# Antibody Fv variants against a ketosteroid isomerase-like protein

The target is a ketosteroid isomerase-like protein from Bacteroidota: MSNREILEKANEAFSRGDYEGFLTYCTEDTKWTYVGDRILDGKDKVREYLANAYDESTFQINRYVESGDDLVAIGSIQLKDDRGKIVNYAFCDVWKFRDGKMAELNAFVIKN

The starting Fv, with heavy-chain (HC) and light-chain (LC) residues numbered sequentially along each chain: VH: EVQLVQSGAEVKKPGESLKISCKGSGYDFSSSRAGWVRQMPGKGLEWMGDIKLKHSIAYYSEKFKVQVTISADKSISTAYLQWSSLKASDTAMYYCARTRGSFSLYFAYWGQGTLVTVSS VL: DIVMTQTPLSLSVTPGQPASISCRSSQSVSDIEHPNGLHWYLQKPGQSPQLLIYEVSNRAEGVPDRFSGSGSGTDFTLKISRVEAEDVGVYYCMQKLGLPKTFGQGTKVEIK

A model of the two together, with the target as the first chain:
Amino acid sequence: MSNREILEKANEAFSRGDYEGFLTYCTEDTKWTYVGDRILDGKDKVREYLANAYDESTFQINRYVESGDDLVAIGSIQLKDDRGKIVNYAFCDVWKFRDGKMAELNAFVIKN
Amino acid sequence: EVQLVQSGAEVKKPGESLKISCKGSGYDFSSSRAGWVRQMPGKGLEWMGDIKLKHSIAYYSEKFKVQVTISADKSISTAYLQWSSLKASDTAMYYCARTRGSFSLYFAYWGQGTLVTVSS
Amino acid sequence: DIVMTQTPLSLSVTPGQPASISCRSSQSVSDIEHPNGLHWYLQKPGQSPQLLIYEVSNRAEGVPDRFSGSGSGTDFTLKISRVEAEDVGVYYCMQKLGLPKTFGQGTKVEIK
């Protein structure tokens, strides 16, 4: 299974609210850096973050760039705020895989 | 117009089970988060846990994780808090509270409270 | 756990005078998607808690403009420009970004 296919399966679990299923695709020491914002060090911190995930988001990956253990996913997120307004984000997610699992994320998320 | 109506006060003995409810109306709660908040007599507010109604995913405070079960029936917009074996220390007021949807991280709506009294 | 510390725990105010309540969190209660993760609730005597201020500074529906919230990072303030008899009760700050979600200890506001 390619690293792209692994990410796609993880995202399918996320989209249905299966966050424990999502975490099975992560290494135990997975480390997510939201550049300029915060660091999530380990599965427990990632689980905490996913607890606040948006159910009414629209998420699209427009492009992948693959090289070795690195996978870059580039896309957009639309969130519906509590007032019904759409909030747009662009993202560039740089994933590093280890042994077929998501070991590191460096996320560049910009509000439009 | 928006209401969270909780089930009525309960008087129970230690060791008994209990399931209390919170029904939302006047708003589409299908994507909201339903939380349970304990207030012991004369004390402040404690978050016990909440459930995302859309996918029925519950998150708990570690303090309450093995003591209670949080569930929901989204077809009737109702959340539940459930004990398998009550203790006298469970005597408290229990509030349900809900977010507007999945985006908000604050409790916009609150129920009237359910007083649970556990005594021998 | 993110500890929310309120000061003072009790406040006795002459009617018409201002009041100020501080809430400090043990760590940041914001991220890029939830930049304003601090909320205020009022529990009037014998009543359920009610939303007062959401996302640091936004008044809930029906809340008079004498109530204002401010702050960032880990330091937040609720102000009442002129306290009225109906403002009596216990004020709580809350964060929902971390797990567990936590309240401050509460600040009891009384009229003297």

All structures and changes in binding described here are computational predictions, not laboratory measurements.

1. E to L at LC position 33, in CDR-L1, is predicted to strengthen binding greatly. The glutamate hydrogen-bonds to target Y49 and lies against target Y54, whereas the leucine rests on target L79 and Y89. This aromatic and aliphatic patch is probably a poor place for a carboxylate, which is costly to strip of water, so removing the charge may matter more than the new packing. The variant becomes the best design so far.

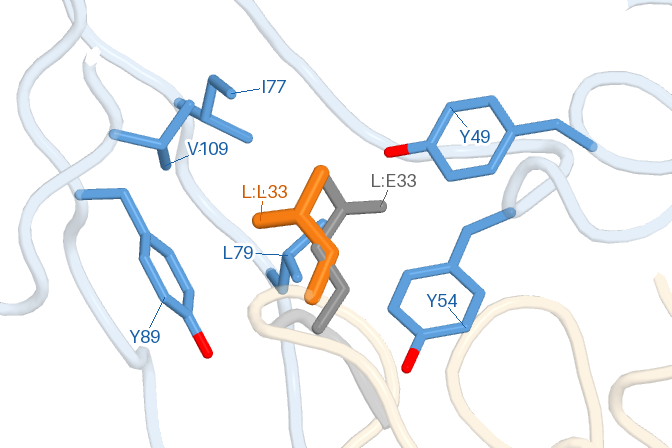
E to L at LC position 33, with the old side chain gray, the new one orange, and target residues including Y49, Y54, L79 and Y89 blue. These views use one predicted model apiece and draw its polar contacts as dashes; only those that persist from model to model count as bonds in the text.

2. G to E at LC position 98, in CDR-L3, leaves predicted affinity about the same. The glycine only grazes target E48; the glutamate forms salt bridges with target R38 and K45 but also sits near the negative charge of E48. That repulsion, and a lost hydrogen bond from LC K101 to target N52, may cancel the benefit. The glycine stays.

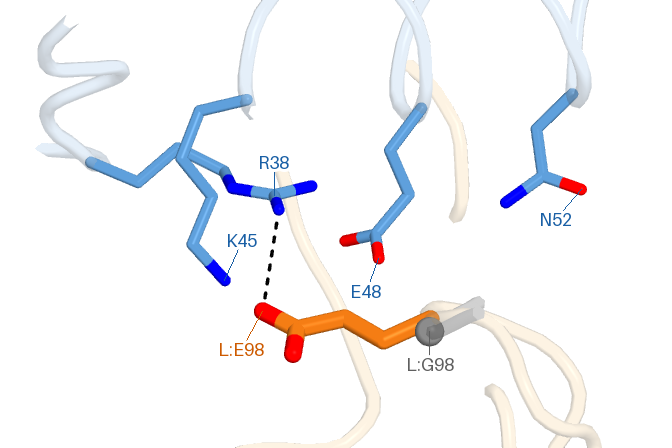
G to E at LC position 98, with target R38, K45, E48 and N52.

3. With D to S at LC position 31, in CDR-L1, the variant ranks lower and is dropped. The aspartate lies against target R38 and forms a salt bridge with it, while the serine hardly reaches either R38 or its neighbor D37. In this setting the salt bridge seems worth more than relief from the like charge of target D37.

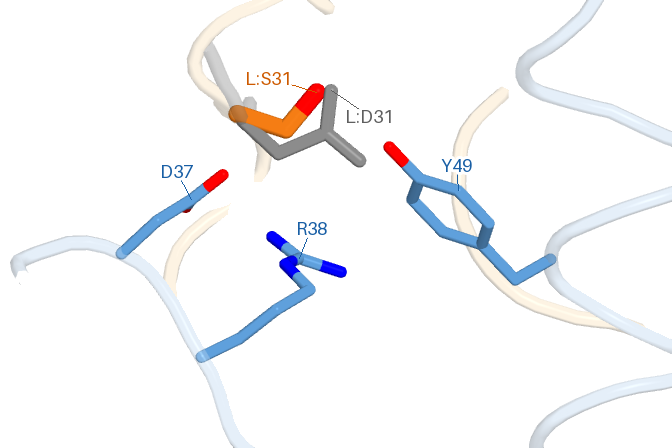
D to S at LC position 31, with target D37, R38 and Y49.

4. F to G at HC position 103, in CDR-H3, is predicted to weaken binding sharply. The phenylalanine covers target K80, D81 and D82, and glycine makes no lasting contact in its place. The loop probably needs a side chain here to engage the target, and glycine may also make it more flexible. The substitution is not kept.

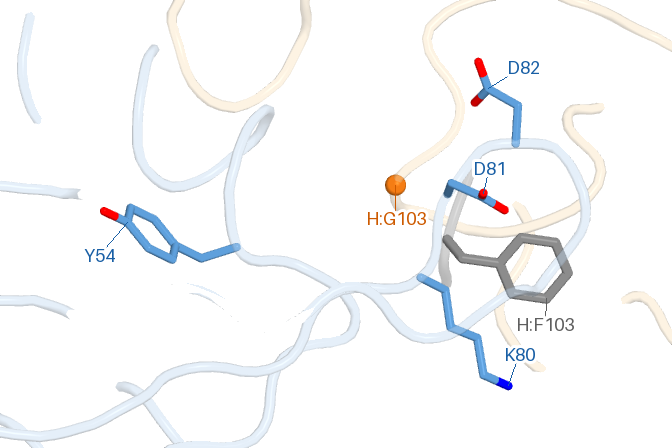
F to G at HC position 103, with target Y54, K80, D81 and D82.

5. L to V at LC position 97, in CDR-L3, gives a much lower predicted affinity, so leucine remains. Both residues make the same backbone hydrogen bond to target N52. Nearby, LC H34 trades its bond to the N52 backbone for one to target Y54. A β-branched side chain might disturb the loop, but the contacts do not explain so large a loss.

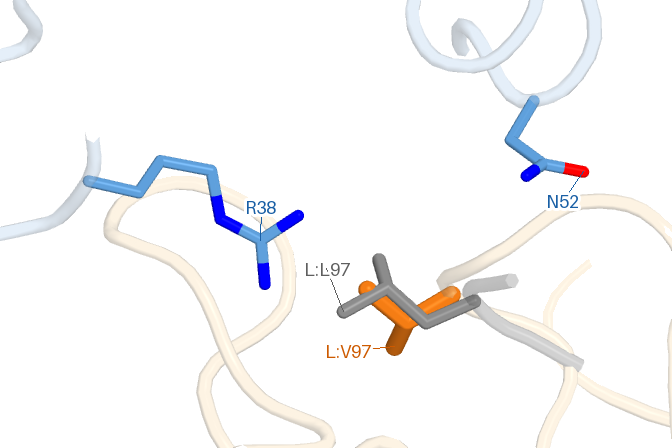
L to V at LC position 97, with target R38 and N52.

6. This variant combines D to S at LC position 31, K to T at LC position 96 and K to R at LC position 101, and it ranks higher. LC S31 gives up the salt bridge but still rests on target R38, which gains a hydrogen bond from the LC S30 backbone. In CDR-L3, position 96 still only skims target N52, and the arginine bonds to N52 as the lysine did. Since the serine alone ranked lower, the gain presumably involves one or both of its companions, though their roles cannot be separated. All three pass into the best design so far.

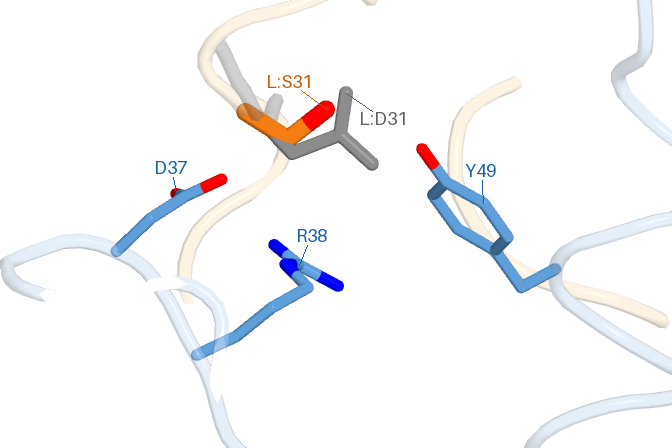
D to S at LC position 31, with target D37, R38 and Y49.

7. F to H at HC position 103 makes little difference to predicted binding and is not adopted. In the best design so far, the phenylalanine touches target Y54, L79 and D81. Histidine keeps the Y54 contact, lies against target K80 and hydrogen-bonds to its backbone, while two LC hydrogen bonds disappear. The site evidently accepts a polar ring.

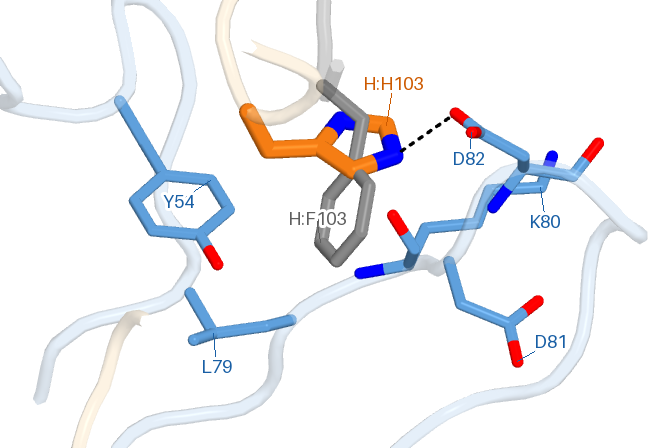
F to H at HC position 103, with target Y54, L79, K80, D81 and D82.

8. Together, R to Q at HC position 33, L to Y at HC position 105 and Y to K at HC position 106 rank about level with the best design so far. In CDR-H1, the glutamine loses the arginine's hydrogen bond to the target A51 backbone. In CDR-H3, the tyrosine adds bonds to the backbone of target N52 and A53, and the lysine forms a salt bridge with target D82. Some LC contacts also go, so gains and losses may balance. None of the three is kept.

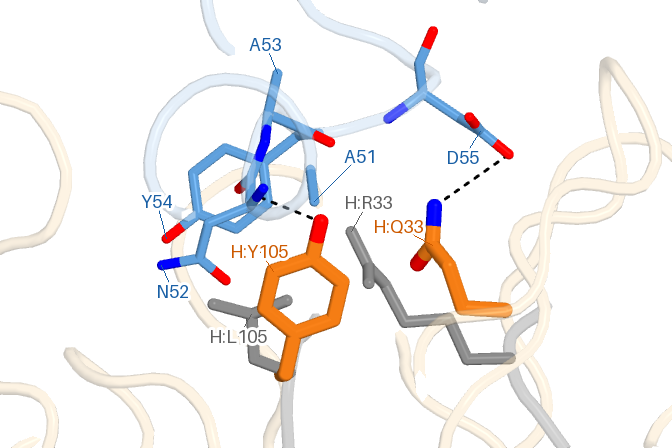
L to Y at HC position 105 and R to Q at HC position 33, with target A51 through D55.

9. F to N at HC position 103 is predicted to strengthen binding. Where the phenylalanine offers only packing, the asparagine lies against target Y54 and D55, hydrogen-bonds to the backbone of target D55 and K80, and reaches target D82 through its own backbone. HC H55 and HC S102 also gain bonds to target D55. A compact amide appears to suit these polar loops better than either ring, linking them in a way glycine does not. This is now the best design so far.

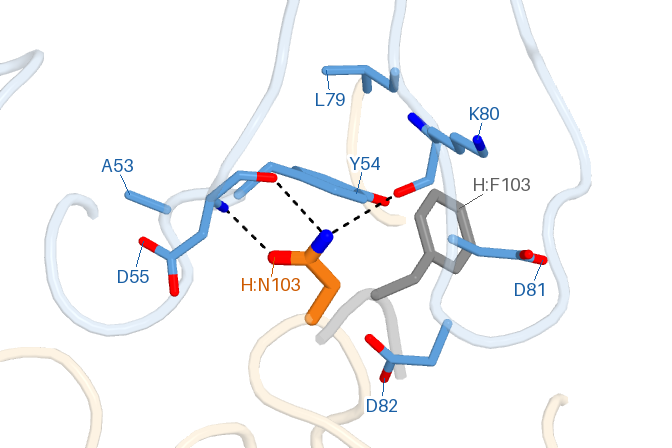
F to N at HC position 103, with target residues including Y54, D55, K80 and D82.

10. After S to A at LC position 31, predicted affinity is essentially unchanged, and serine is retained. Both side chains rest on target R38, and the surrounding loop exchanges backbone hydrogen bonds for packing against target Y34 and I77. The hydroxyl seems dispensable.

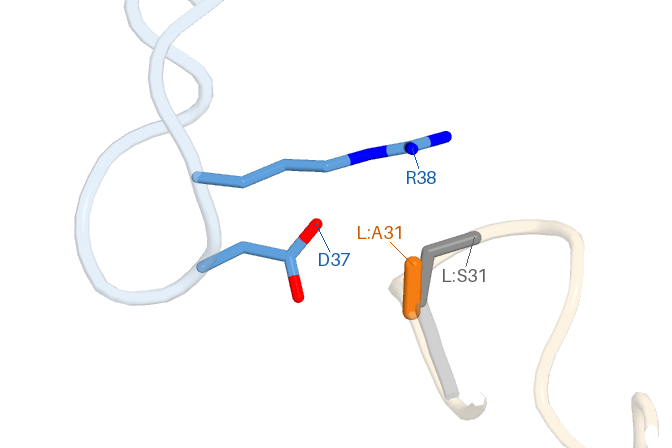
S to A at LC position 31, with target D37 and R38.

11. H to F at HC position 55, in CDR-H2, ranks about the same. The histidine sits on target G17 and hydrogen-bonds to target D55. Phenylalanine cannot make that bond but covers target R16 as well as G17, which may compensate. The histidine stays.

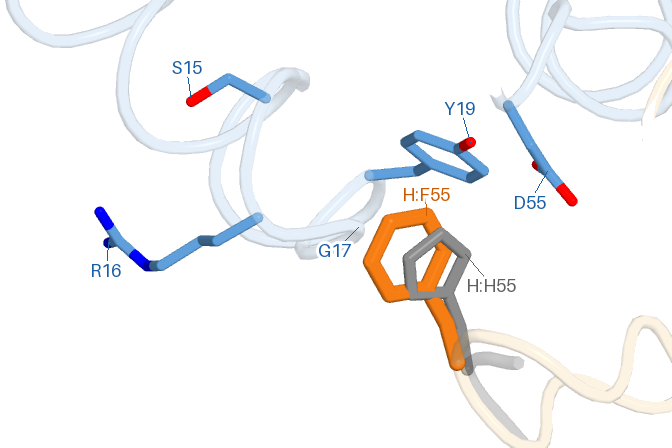
H to F at HC position 55, with target S15, R16, G17, Y19 and D55.

12. L to G at LC position 33 has no clear effect on predicted binding and is not carried forward. The leucine's contact with target Y89 goes, but the backbone hydrogen bond to target Y54 survives, and LC S31 gains a bond to target D37. That the whole side chain can be spared here supports the idea that variant 1 benefits mainly from removing the glutamate.

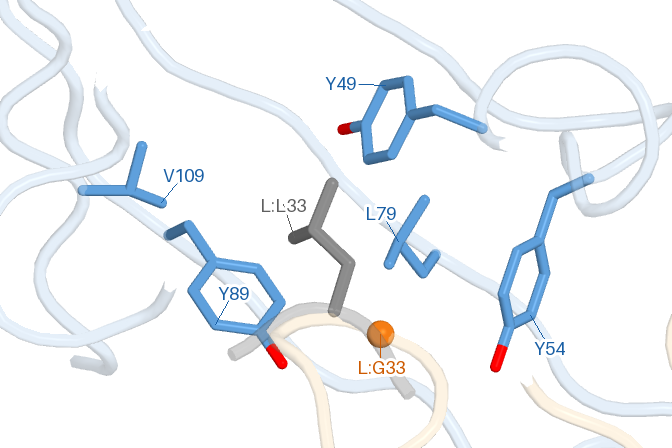
L to G at LC position 33, with target Y49, Y54, L79, Y89 and V109.

13. With Y to R at HC position 59, in CDR-H2, predicted affinity is far lower, and the tyrosine is kept. Either residue lies against target A51, so the local contact explains little. Farther away, HC H55, S102 and N103 all lose contacts with target D55. The long, charged arginine may shift the heavy chain's hold on that loop, a cost that new LC contacts with target R83 apparently do not repay.

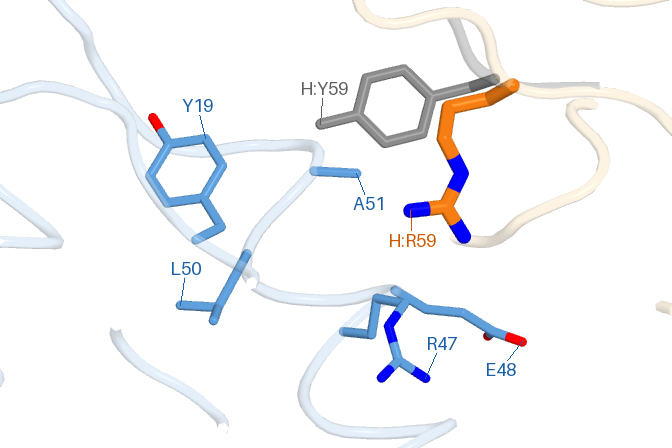
Y to R at HC position 59, with target Y19, R47, E48, L50 and A51.

14. This variant combines R to N at HC position 33, K to R at HC position 54 and L to R at LC position 99, and it ranks far lower. HC N33 has no stable contact to replace the bond to the target A51 backbone, and HC R54, in CDR-H2, lacks the lysine's salt bridge with target E56. In CDR-L3, LC R99 gains hydrogen bonds to target A51 and N52 but leaves target E48. The same contacts with target D55 vanish as in variant 13, which hints at a shared cause, though no single substitution can be blamed. All three are set aside.

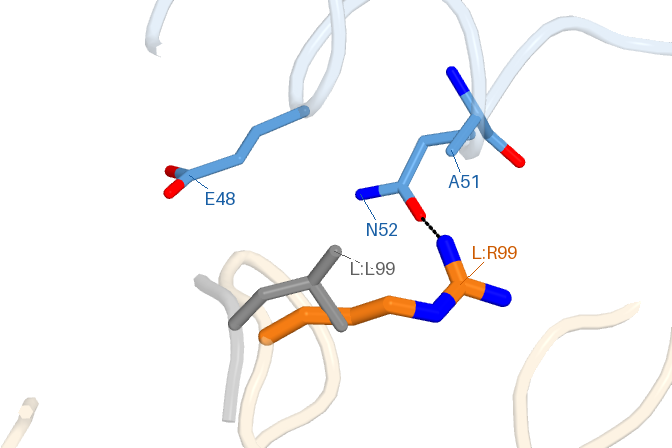
L to R at LC position 99, with target E48, A51 and N52.

15. L to I at LC position 33 leaves the ranking much as it is, so leucine remains. Isoleucine preserves the backbone bond to target Y54 and spreads its packing from target Y89 to Y54 and L79. As with glycine, the amount of nonpolar contact at this position seems to count for little.

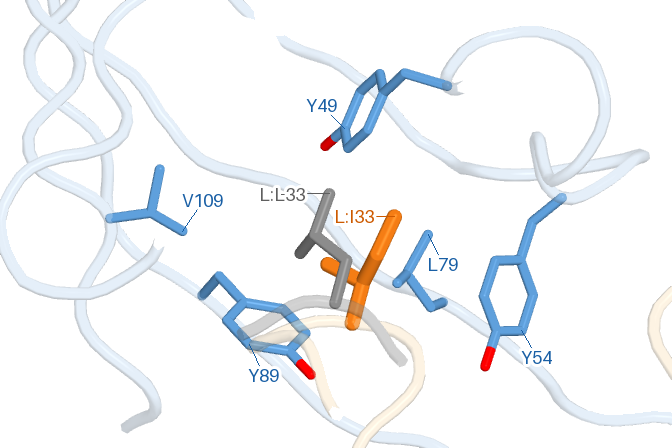
L to I at LC position 33, with target Y49, Y54, L79, Y89 and V109.

16. S to G at HC position 102, N to G at HC position 103 and L to K at HC position 105 are together predicted to weaken binding. The two glycines only brush the target, giving up hydrogen bonds to target D55, K80 and D82. The lysine adds bonds to the backbone of target N52 and A53, while HC K52 loses its bonds to target Y19 and A53. Loss of the CDR-H3 polar network is a plausible cause, consistent with variant 4, but it is not isolated here. The variant is dropped.

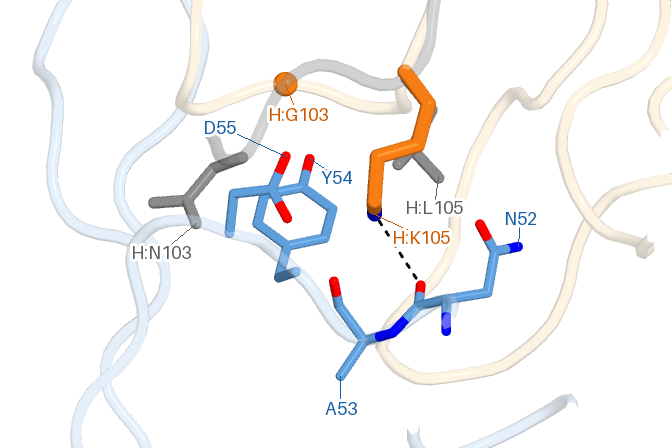
N to G at HC position 103 and L to K at HC position 105, with target N52 through D55 and the old binder laid onto the new pose.

The best design overall is variant 9, which ranks far higher than the start and has a confidently predicted interface. It carries LC S31, L33, T96 and R101, together with HC N103: VH: EVQLVQSGAEVKKPGESLKISCKGSGYDFSSSRAGWVRQMPGKGLEWMGDIKLKHSIAYYSEKFKVQVTISADKSISTAYLQWSSLKASDTAMYYCARTRGSNSLYFAYWGQGTLVTVSS VL: DIVMTQTPLSLSVTPGQPASISCRSSQSVSSILHPNGLHWYLQKPGQSPQLLIYEVSNRAEGVPDRFSGSGSGTDFTLKISRVEAEDVGVYYCMQTLGLPRTFGQGTKVEIK

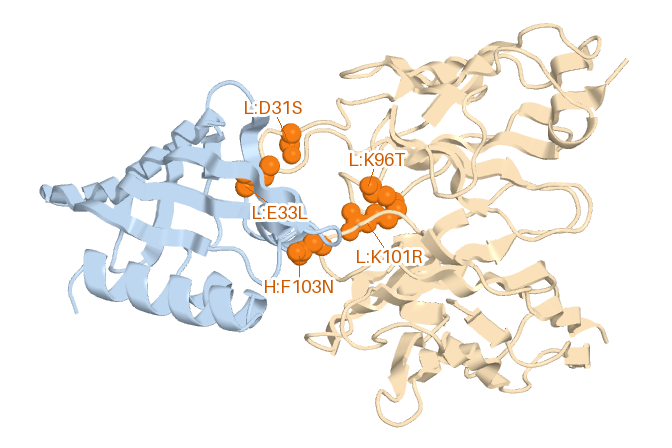
The whole final complex, with the target pale blue, the binder pale orange and the side chains that differ from the start as orange spheres.

The predictions favor a binder that meets the target's acidic loops with hydrogen bonds and well-placed positive charge. HC K52 and K54 pair with target D55 and E56, while HC G101 through S104 bond to target D55, K80 and D82. At HC position 103, asparagine is preferred, phenylalanine and histidine come next, and glycine is costly. Along the target helix bearing E48, A51 and N52, the favored design keeps an aromatic ring at HC position 59 and leucine at LC position 97, with hydrogen bonds from HC R33, LC H34 and LC R101 and packing from LC L99 and HC L105.

Near target Y54 and Y89, the predictions favor an uncharged residue at LC position 33, where leucine, isoleucine and glycine rank alike. Serine or alanine serves at LC position 31 when LC T96 and R101 are present; without them, aspartate ranks above serine. The choices to avoid are glutamate at LC position 33, glycine at HC position 103, valine at LC position 97 and arginine at HC position 59, and probably anything that broadly loosens the contacts around target D55. An extra salt bridge or hydrogen bond does not by itself ensure higher predicted affinity.